User: The target is 50S ribosomal protein L18 from Mesangiospermae.

Target sequence: MVIPPPVRPPRIMQYLKPYVLKMHFTNKYLSAQVVHIPTATVASAASSQEKALRSCMESTRDVAAAAKIGKLLGERLLFKDIPAVAVHMKREQKYHGKVKAVIDSLREAGIKLL

Starting minibinder: NSPLEKILEIIKELRETVENAPEDDYSDIVQKAFEKVDKYPEELSEEDFQFLMNFLIRLSSDNVSKDGILSMIDEIISFLEELIEEEQ

Predicted starting complex, target first:
Amino acid sequence: MVIPPPVRPPRIMQYLKPYVLKMHFTNKYLSAQVVHIPTATVASAASSQEKALRSCMESTRDVAAAAKIGKLLGERLLFKDIPAVAVHMKREQKYHGKVKAVIDSLREAGIKLL
Amino acid sequence: NSPLEKILEIIKELRETVENAPEDDYSDIVQKAFEKVDKYPEELSEEDFQFLMNFLIRLSSDNVSKDGILSMIDEIISFLEELIEEEQ
């Protein structure tokens, strides 16, 4: 009798972590959005190009701007009763600098990271 | 060694460093582990990459006790050991 090889359990991360943070950084601006994966909809977002943030920023692309984006997004998520998100990391993104500032400010605003 | 085996070695080294460290200074230790793991992102599947990056981000939290961070590292070690066995 041939014993079948072990089978890897299926990975169903999108149903276990339905809210996912996605970050976009360019030379001119930065933005962050939280997507509800099962419905493919944006649950909340924040951008350095928003009027509320441009009046408070010296620059739209530095680490301080990234921290403000993370804080604002976290406040918006809590207002919508979304207490936790997973993070989607692009291969070119490193957990330091602006990326770190968005993620850390989001957590400090009260959002749990999954 | 495969990319997963190299990453496992890095995470085991991280565990030893945290276990022996004075309390209060885990963020620098975790950041150094990020830098070492970051050399291998193109060699991981997308799913494995996201899993590891999210774990390392959680380890960077300033609110994790020594026992908490060691427990999280042990979870990562167990995950990597399972992945390595599945490749064999």

All structures and binding outcomes here are computed predictions, not measurements.

Do the binder mutations Leu44Gly, Gln50Met and Asp62Asn raise, lower or preserve binding?

Model: They sharply lower predicted binding, leaving no reliable pose. Gln50, in helix 3, hydrogen-bonds to target Met89's backbone, which methionine's side chain cannot replicate. Glycine may also loosen the loop where Leu44's backbone bonds to target Arg91.

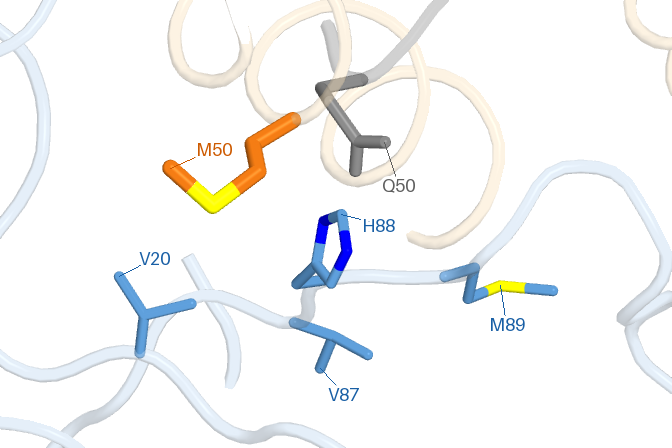
Gln50Met near target His88 and Met89, with the old side chain gray, the new orange and target residues blue. Throughout, dashed lines are the polar contacts of just the one model drawn; the text goes by what most predictions agree on, which may be fewer bonds.

User: Would dropping Pro41Gly, Phe51Val and Ser61Asp mean missing a better binder?

Model: Yes, predicted binding improves, making this the running best. In the loop after helix 3, Ser61 only grazed target Arg107, while Asp61 rests against it, plausibly helped by opposite charge. Gly41 keeps a backbone bond to target Arg91, and neither residue at 51 makes steady contact. No mutation earns sole credit.

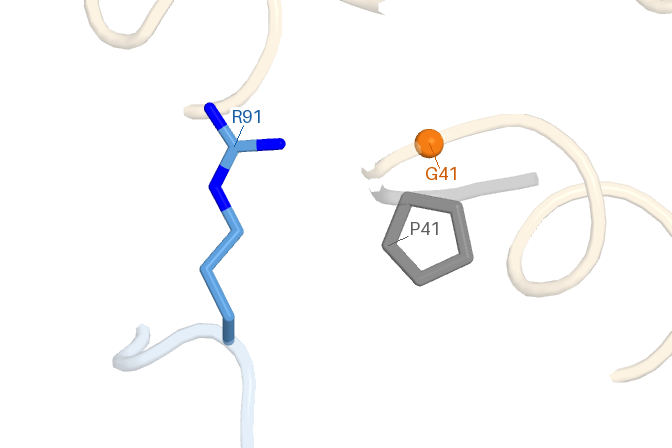
Pro41Gly beside target Arg91.

User: Evaluate Asp38Ser, Leu44Gln and Asp61Glu: better, worse or equivalent?

Model: Worse, as modeled. Helix 2 loses Asp38's salt bridge to target Lys94, though binder Glu42 forms another, and Gly41's bond to target Arg91 disappears. Gln44 and Glu61 retain their predecessors' contacts.

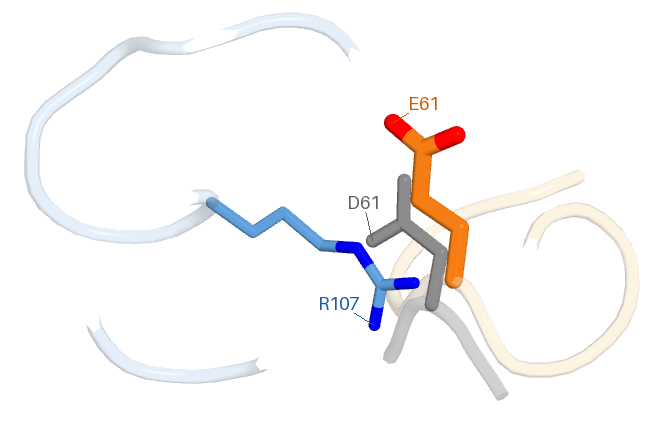
Asp61Glu beside target Arg107.

User: How do Gln31Ser and Asn54Trp affect binding strength?

Model: Predicted strength collapses, with no dependable pose. Gln31 in helix 2 and Asn54 in helix 3 hydrogen-bond to the backbones of target Tyr95 and Val87, respectively. Serine may be too short and tryptophan too bulky.

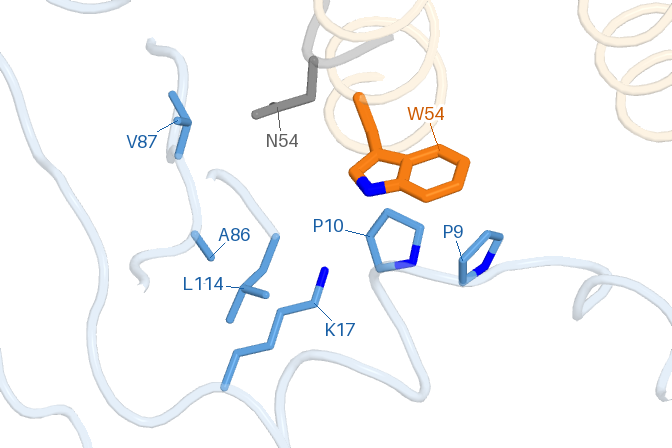
Asn54Trp near target Ala86, Val87 and Leu114.

User: Do Arg58Gln and Asp61Ser raise, lower or preserve binding?

Model: They lower predicted binding. Gln58, in helix 3, keeps arginine's contact with target Leu114 and adds a bond to its backbone, but Ser61 scarcely reaches target Arg107. Losing aspartate probably outweighs that gain.

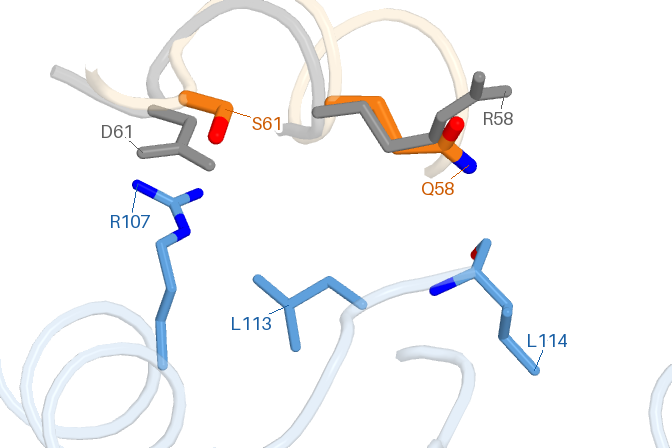
Arg58Gln and Asp61Ser near target Arg107, Leu113 and Leu114.

User: Would skipping Glu47Asp, Arg58Tyr and Asp61His cost me a better binder?

Model: No, predicted binding plunges and the pose is uncertain. Glu47 only brushed target Arg11, so I suspect the rings replacing contacts with target Leu114 and Arg107.

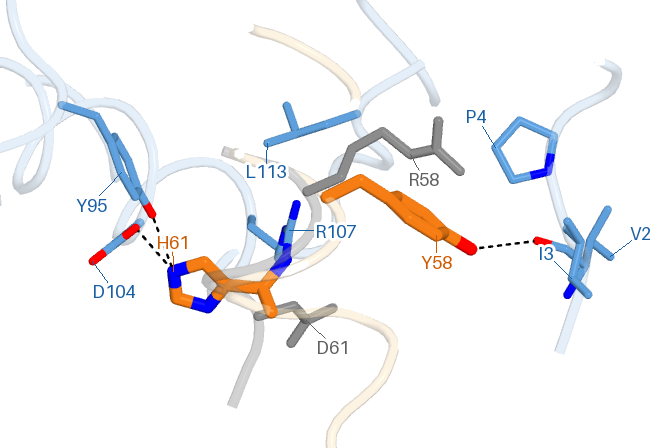
Asp61His and Arg58Tyr near target Arg107 and Leu113.

User: Is Arg58Leu with Asp61Trp better, worse or equivalent?

Model: Worse, by prediction. Trp61 spreads over target Ile103, Arg107, Lys112 and Leu113 and hydrogen-bonds to target Asp104 and Arg107. However, position 58 shifts from target Leu114 to Leu113, and binder Ile57 loses its backbone bond to target Arg107. Broader contact may not compensate for the lost negative charge.

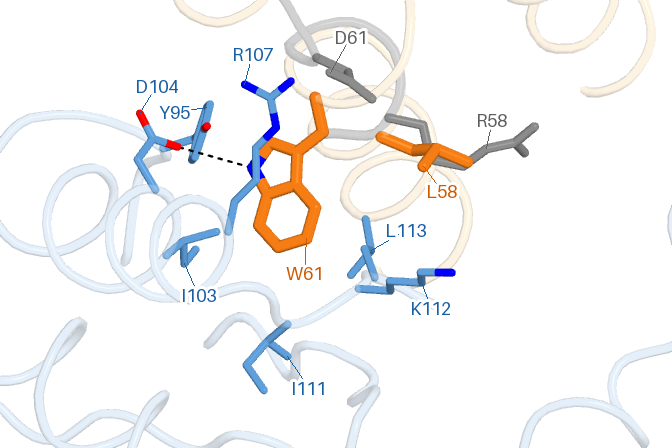
Asp61Trp and Arg58Leu near target Arg107 and Leu113, with the old binder laid onto the new pose.

User: What is the impact of Phe34Gln, Gln50Asn and Arg58Phe?

Model: Expected binding falls steeply, without a credible pose. Helix 2 loses Phe34's ring against target Tyr95, Asn50 shortens the side chain bonding to target Met89, and Phe58 puts a ring where arginine met target Leu114. Their effects are inseparable here.

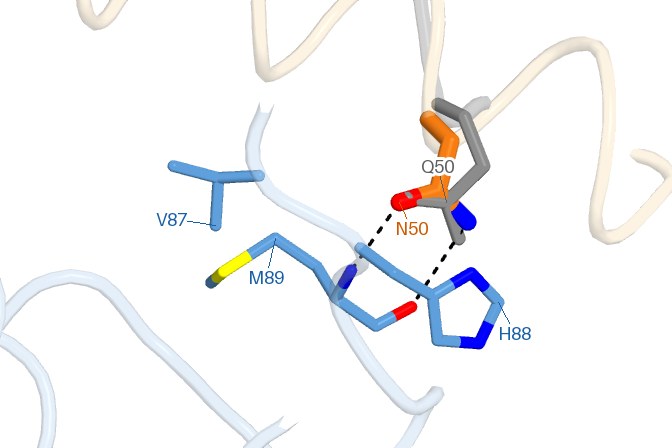
Gln50Asn near target Val87, His88 and Met89.

User: Do Glu46Gln, Glu47Ala and Ser60Lys raise, lower or preserve binding?

Model: They greatly lower predicted binding, and no pose is convincing. Helix 3 loses the charge behind Glu46's salt bridge to target Arg91, while lysine may crowd target Tyr95, where little Ser60 fitted.

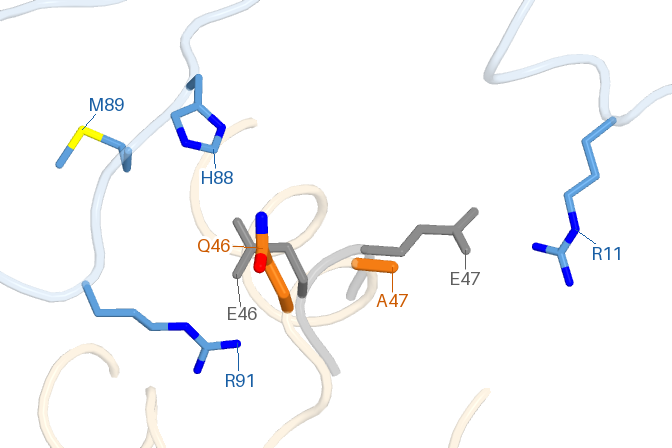
Glu46Gln and Glu47Ala near target Arg11 and Arg91, laid onto the earlier pose.

User: I'm tempted to drop Glu46Met with Met53Phe. Would I miss a better binder?

Model: No, it is predicted to bind far worse, with no settled pose. Glu46's salt bridge is again impossible, and rigid phenylalanine may fit target Met89 less well than flexible Met53 in helix 3.

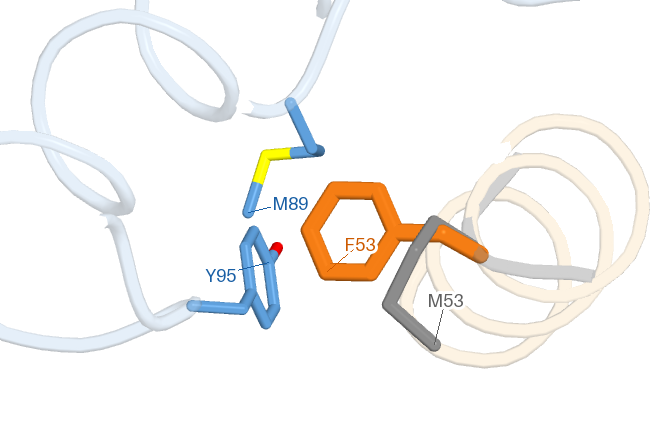
Met53Phe near target Met89 and Tyr95, laid onto the earlier pose.

User: Evaluate Glu46Ala with Glu47Ile.

Model: Far worse in the model, with no trustworthy pose. Two acids facing target Arg91 and Arg11 become nonpolar. Every replacement of Glu46 has accompanied a steep fall, suggesting it matters, though it never changes alone.

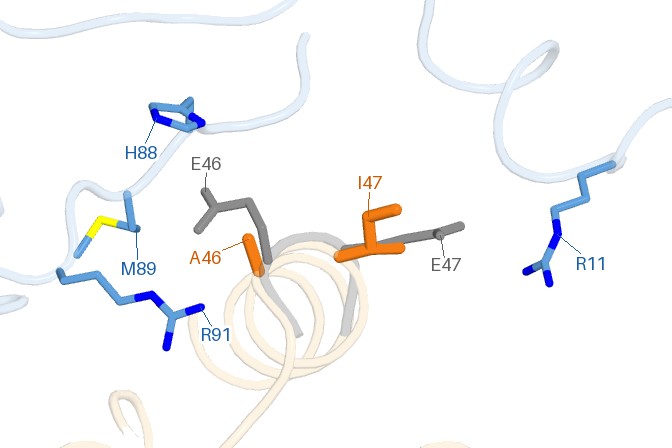
Glu46Ala and Glu47Ile near target Arg11 and Arg91, laid onto the earlier pose.

User: How do Asp38Glu, Asn54Phe and Arg58His affect binding strength?

Model: Predicted strength decreases greatly, and the binder shifts. Glu38 touches target Lys94 without the salt bridge. Phe54 gives up the bond to target Val87 and lies against target Leu114, while His58 moves to target Leu113. A ring at 54 again seems disruptive.

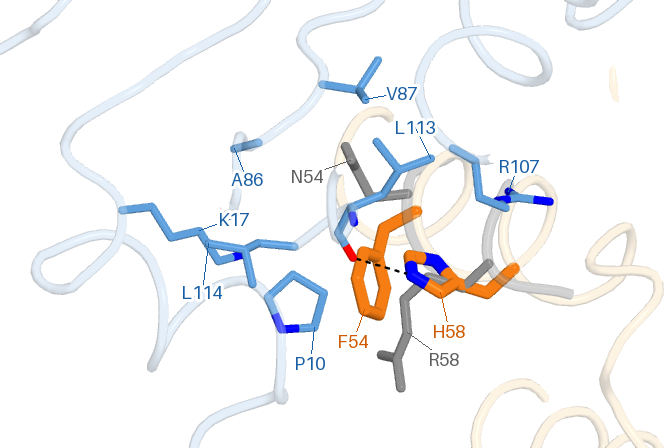
Asn54Phe and Arg58His near target Val87, Leu113 and Leu114.

User: Do Gln50Asn and Arg58Gln raise, lower or preserve binding?

Model: They raise predicted binding, and both join the running best. Asn50 keeps the bond to target Met89's backbone and now also nestles against that residue. Gln58 adds its bond to target Leu114, this time with Asp61 present. Binder Glu46 trades its salt bridge for a hydrogen bond to target His88. Both mutations appeared in poorer designs, so their companions matter.

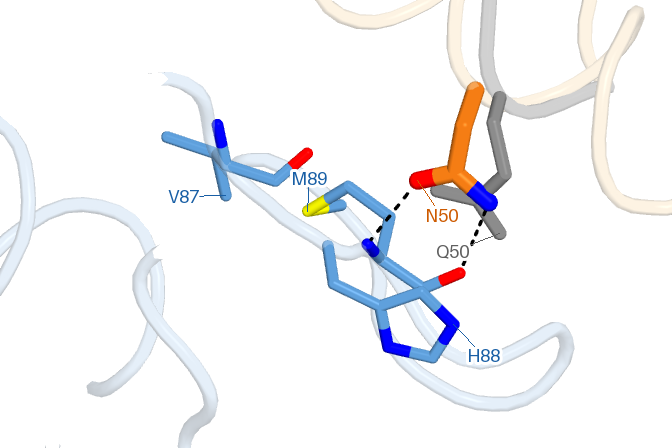
Gln50Asn near target Val87, His88 and Met89.

User: Would discarding Leu44Lys, Asn50Val and Glu86Lys lose a better binder?

Model: No, predicted binding drops sharply, leaving the pose unresolved. Valine's side chain cannot bond to target Met89. In helix 4, Lys86 reverses a charge that paired with target Arg11, and Lys44 brings positive charge near target Arg91.

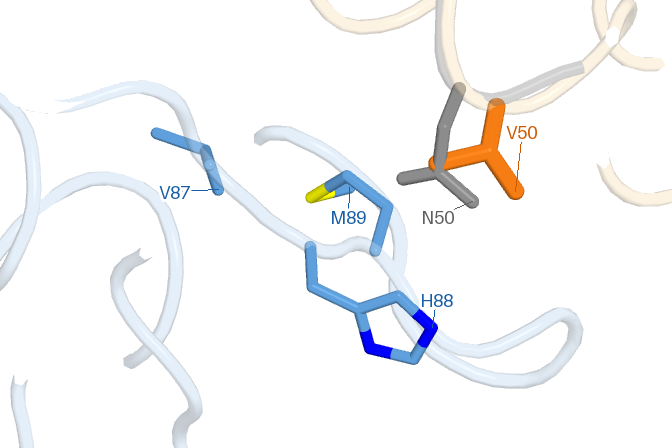
Asn50Val near target His88 and Met89, laid onto the earlier pose.

User: Is Asp38Met with Ile69Val better, worse or equivalent?

Model: Far worse, as computed, with no reliable pose. Methionine cannot form Asp38's salt bridge to target Lys94. Ile69 has no steady target contact, but trimming it might disturb helix 4's packing. Either could be responsible.

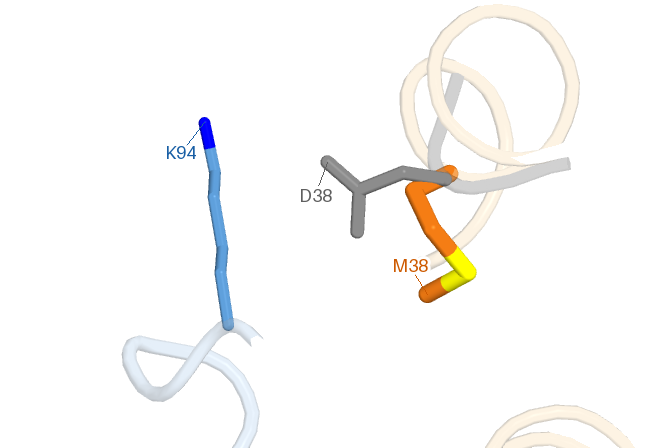
Asp38Met beside target Lys94.

User: What is the impact of Glu42Asp and Val64Lys?

Model: Predicted binding weakens. Either acid at 42 just grazes target Arg91, and loop position 64 stays out of steady contact. Binder Phe79 loses contact with target Tyr15, but the mutated residues' contacts don't explain the decline.

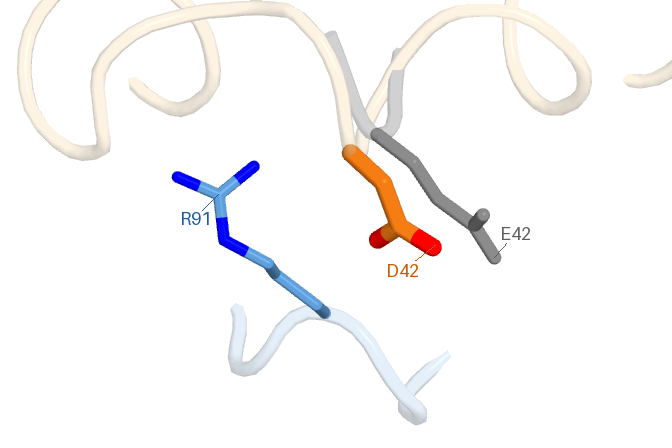
Glu42Asp beside target Arg91.

User: Do Glu35Asp and Asp38Met raise, lower or preserve binding?

Model: They roughly preserve predicted binding, and the running best stands. Position 35 makes no steady contact, and Met38 only skims target Arg91, Gln93 and Lys94. The salt bridge looks dispensable, casting suspicion on Ile69Val or its pairing with Met38.

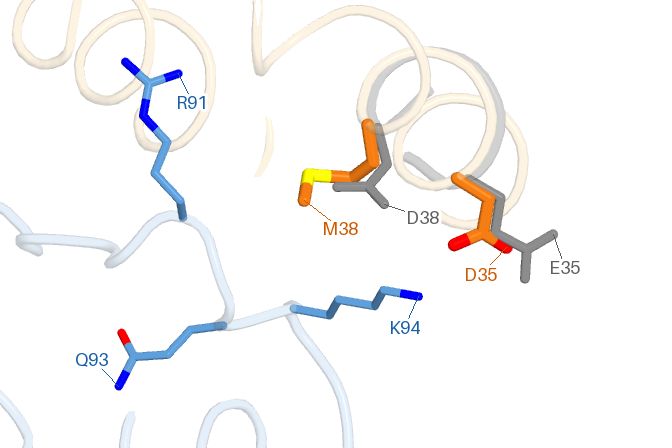
Asp38Met and Glu35Asp near target Arg91, Gln93 and Lys94.

User: If I drop Leu44Gln, Asp61Gln and Glu82Trp, do I miss a better binder?

Model: No, predicted binding declines steeply. Gln44 keeps its backbone bond, and Gln61 hydrogen-bonds to target Arg107 but lacks charge. In helix 4, position 82 leaves target Arg11 for Arg8, while binder Val51 and Phe79 lose target Tyr15. Tryptophan may be displacing this side of the interface.

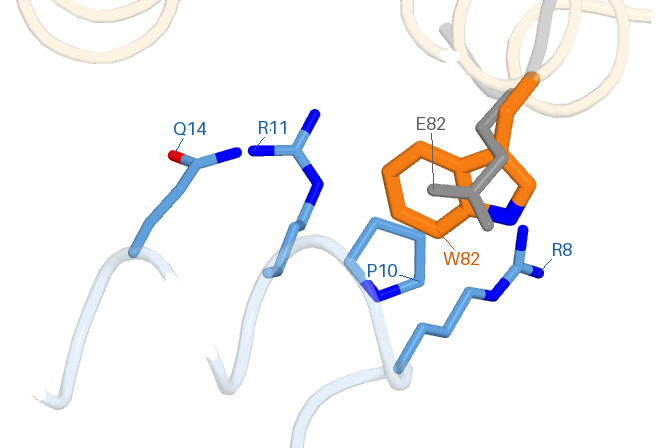
Glu82Trp near target Arg8 and Arg11.

User: Evaluate Asp38Met with Asp48Val.

Model: Better, by prediction, and both are carried forward. Salt bridges to target Lys94 and Arg11 vanish: Met38 has no steady contact, and Val48, in helix 3, just brushes target Ile12. Binder Phe49 gains target Lys90 and binder Ile57 gains target Leu113, while other contacts go, including binder Phe34's with target Tyr95. Met38's earlier results hint that Val48 helps, but the contacts offer no clear reason.

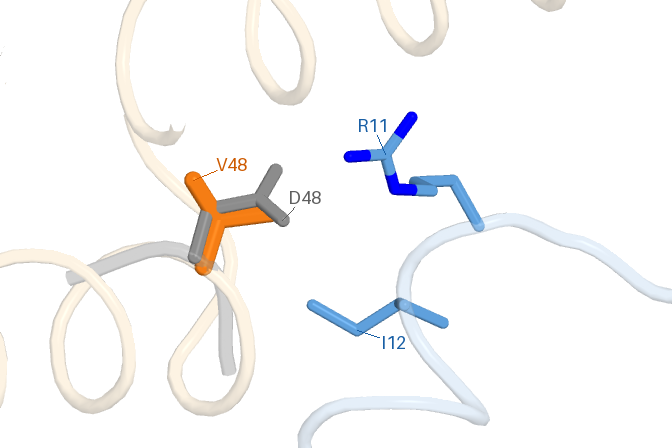
Asp48Val near target Arg11 and Ile12.

User: Which design is best overall, and what does this target want?

Model: The best combines Asp38Met, Pro41Gly, Asp48Val, Gln50Asn, Phe51Val, Arg58Gln and Ser61Asp. It is predicted to bind far better than the start, with a confidently modeled interface.

Its sequence: NSPLEKILEIIKELRETVENAPEDDYSDIVQKAFEKVMKYGEELSEEVFNVLMNFLIQLSDDNVSKDGILSMIDEIISFLEELIEEEQ

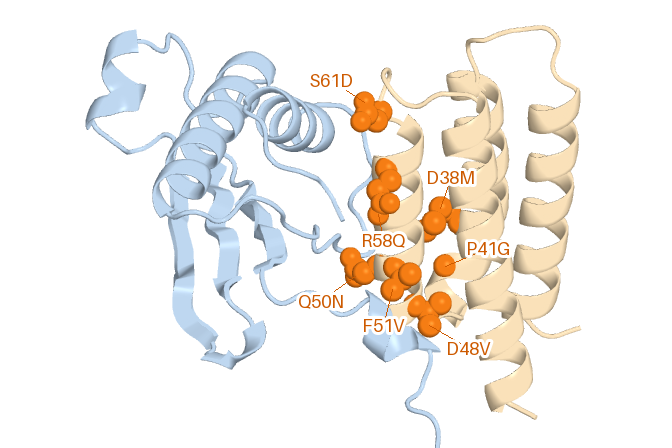
The final complex, target pale blue and binder pale orange, with changed side chains as orange spheres.

The predictions favor amides along binder helix 3 that hydrogen-bond to target backbone: Asn50 to Met89, Asn54 to Val87 and Gln58 to Leu114. Around them, nonpolar Phe49 and Met53 cover target Met89, Ile57 meets target Val87, Tyr95, Ile103 and Leu113, and Val51, Phe55 and Phe79 meet target Tyr15. Small Ser60 fits against target Tyr95.

They also favor selected acids: Asp61 at target Arg107, Glu46 at target His88, and Glu82 and Glu86 at target Arg11. Binder positions 41 and 44 hold target Arg91 through their backbones, while the acids at 38 and 48 appear expendable.

The modeled results argue against rings at 54, 58 and 61, nonpolar residues at 50, and replacing the favored acids. Every step changes several residues, so these preferences remain inferences.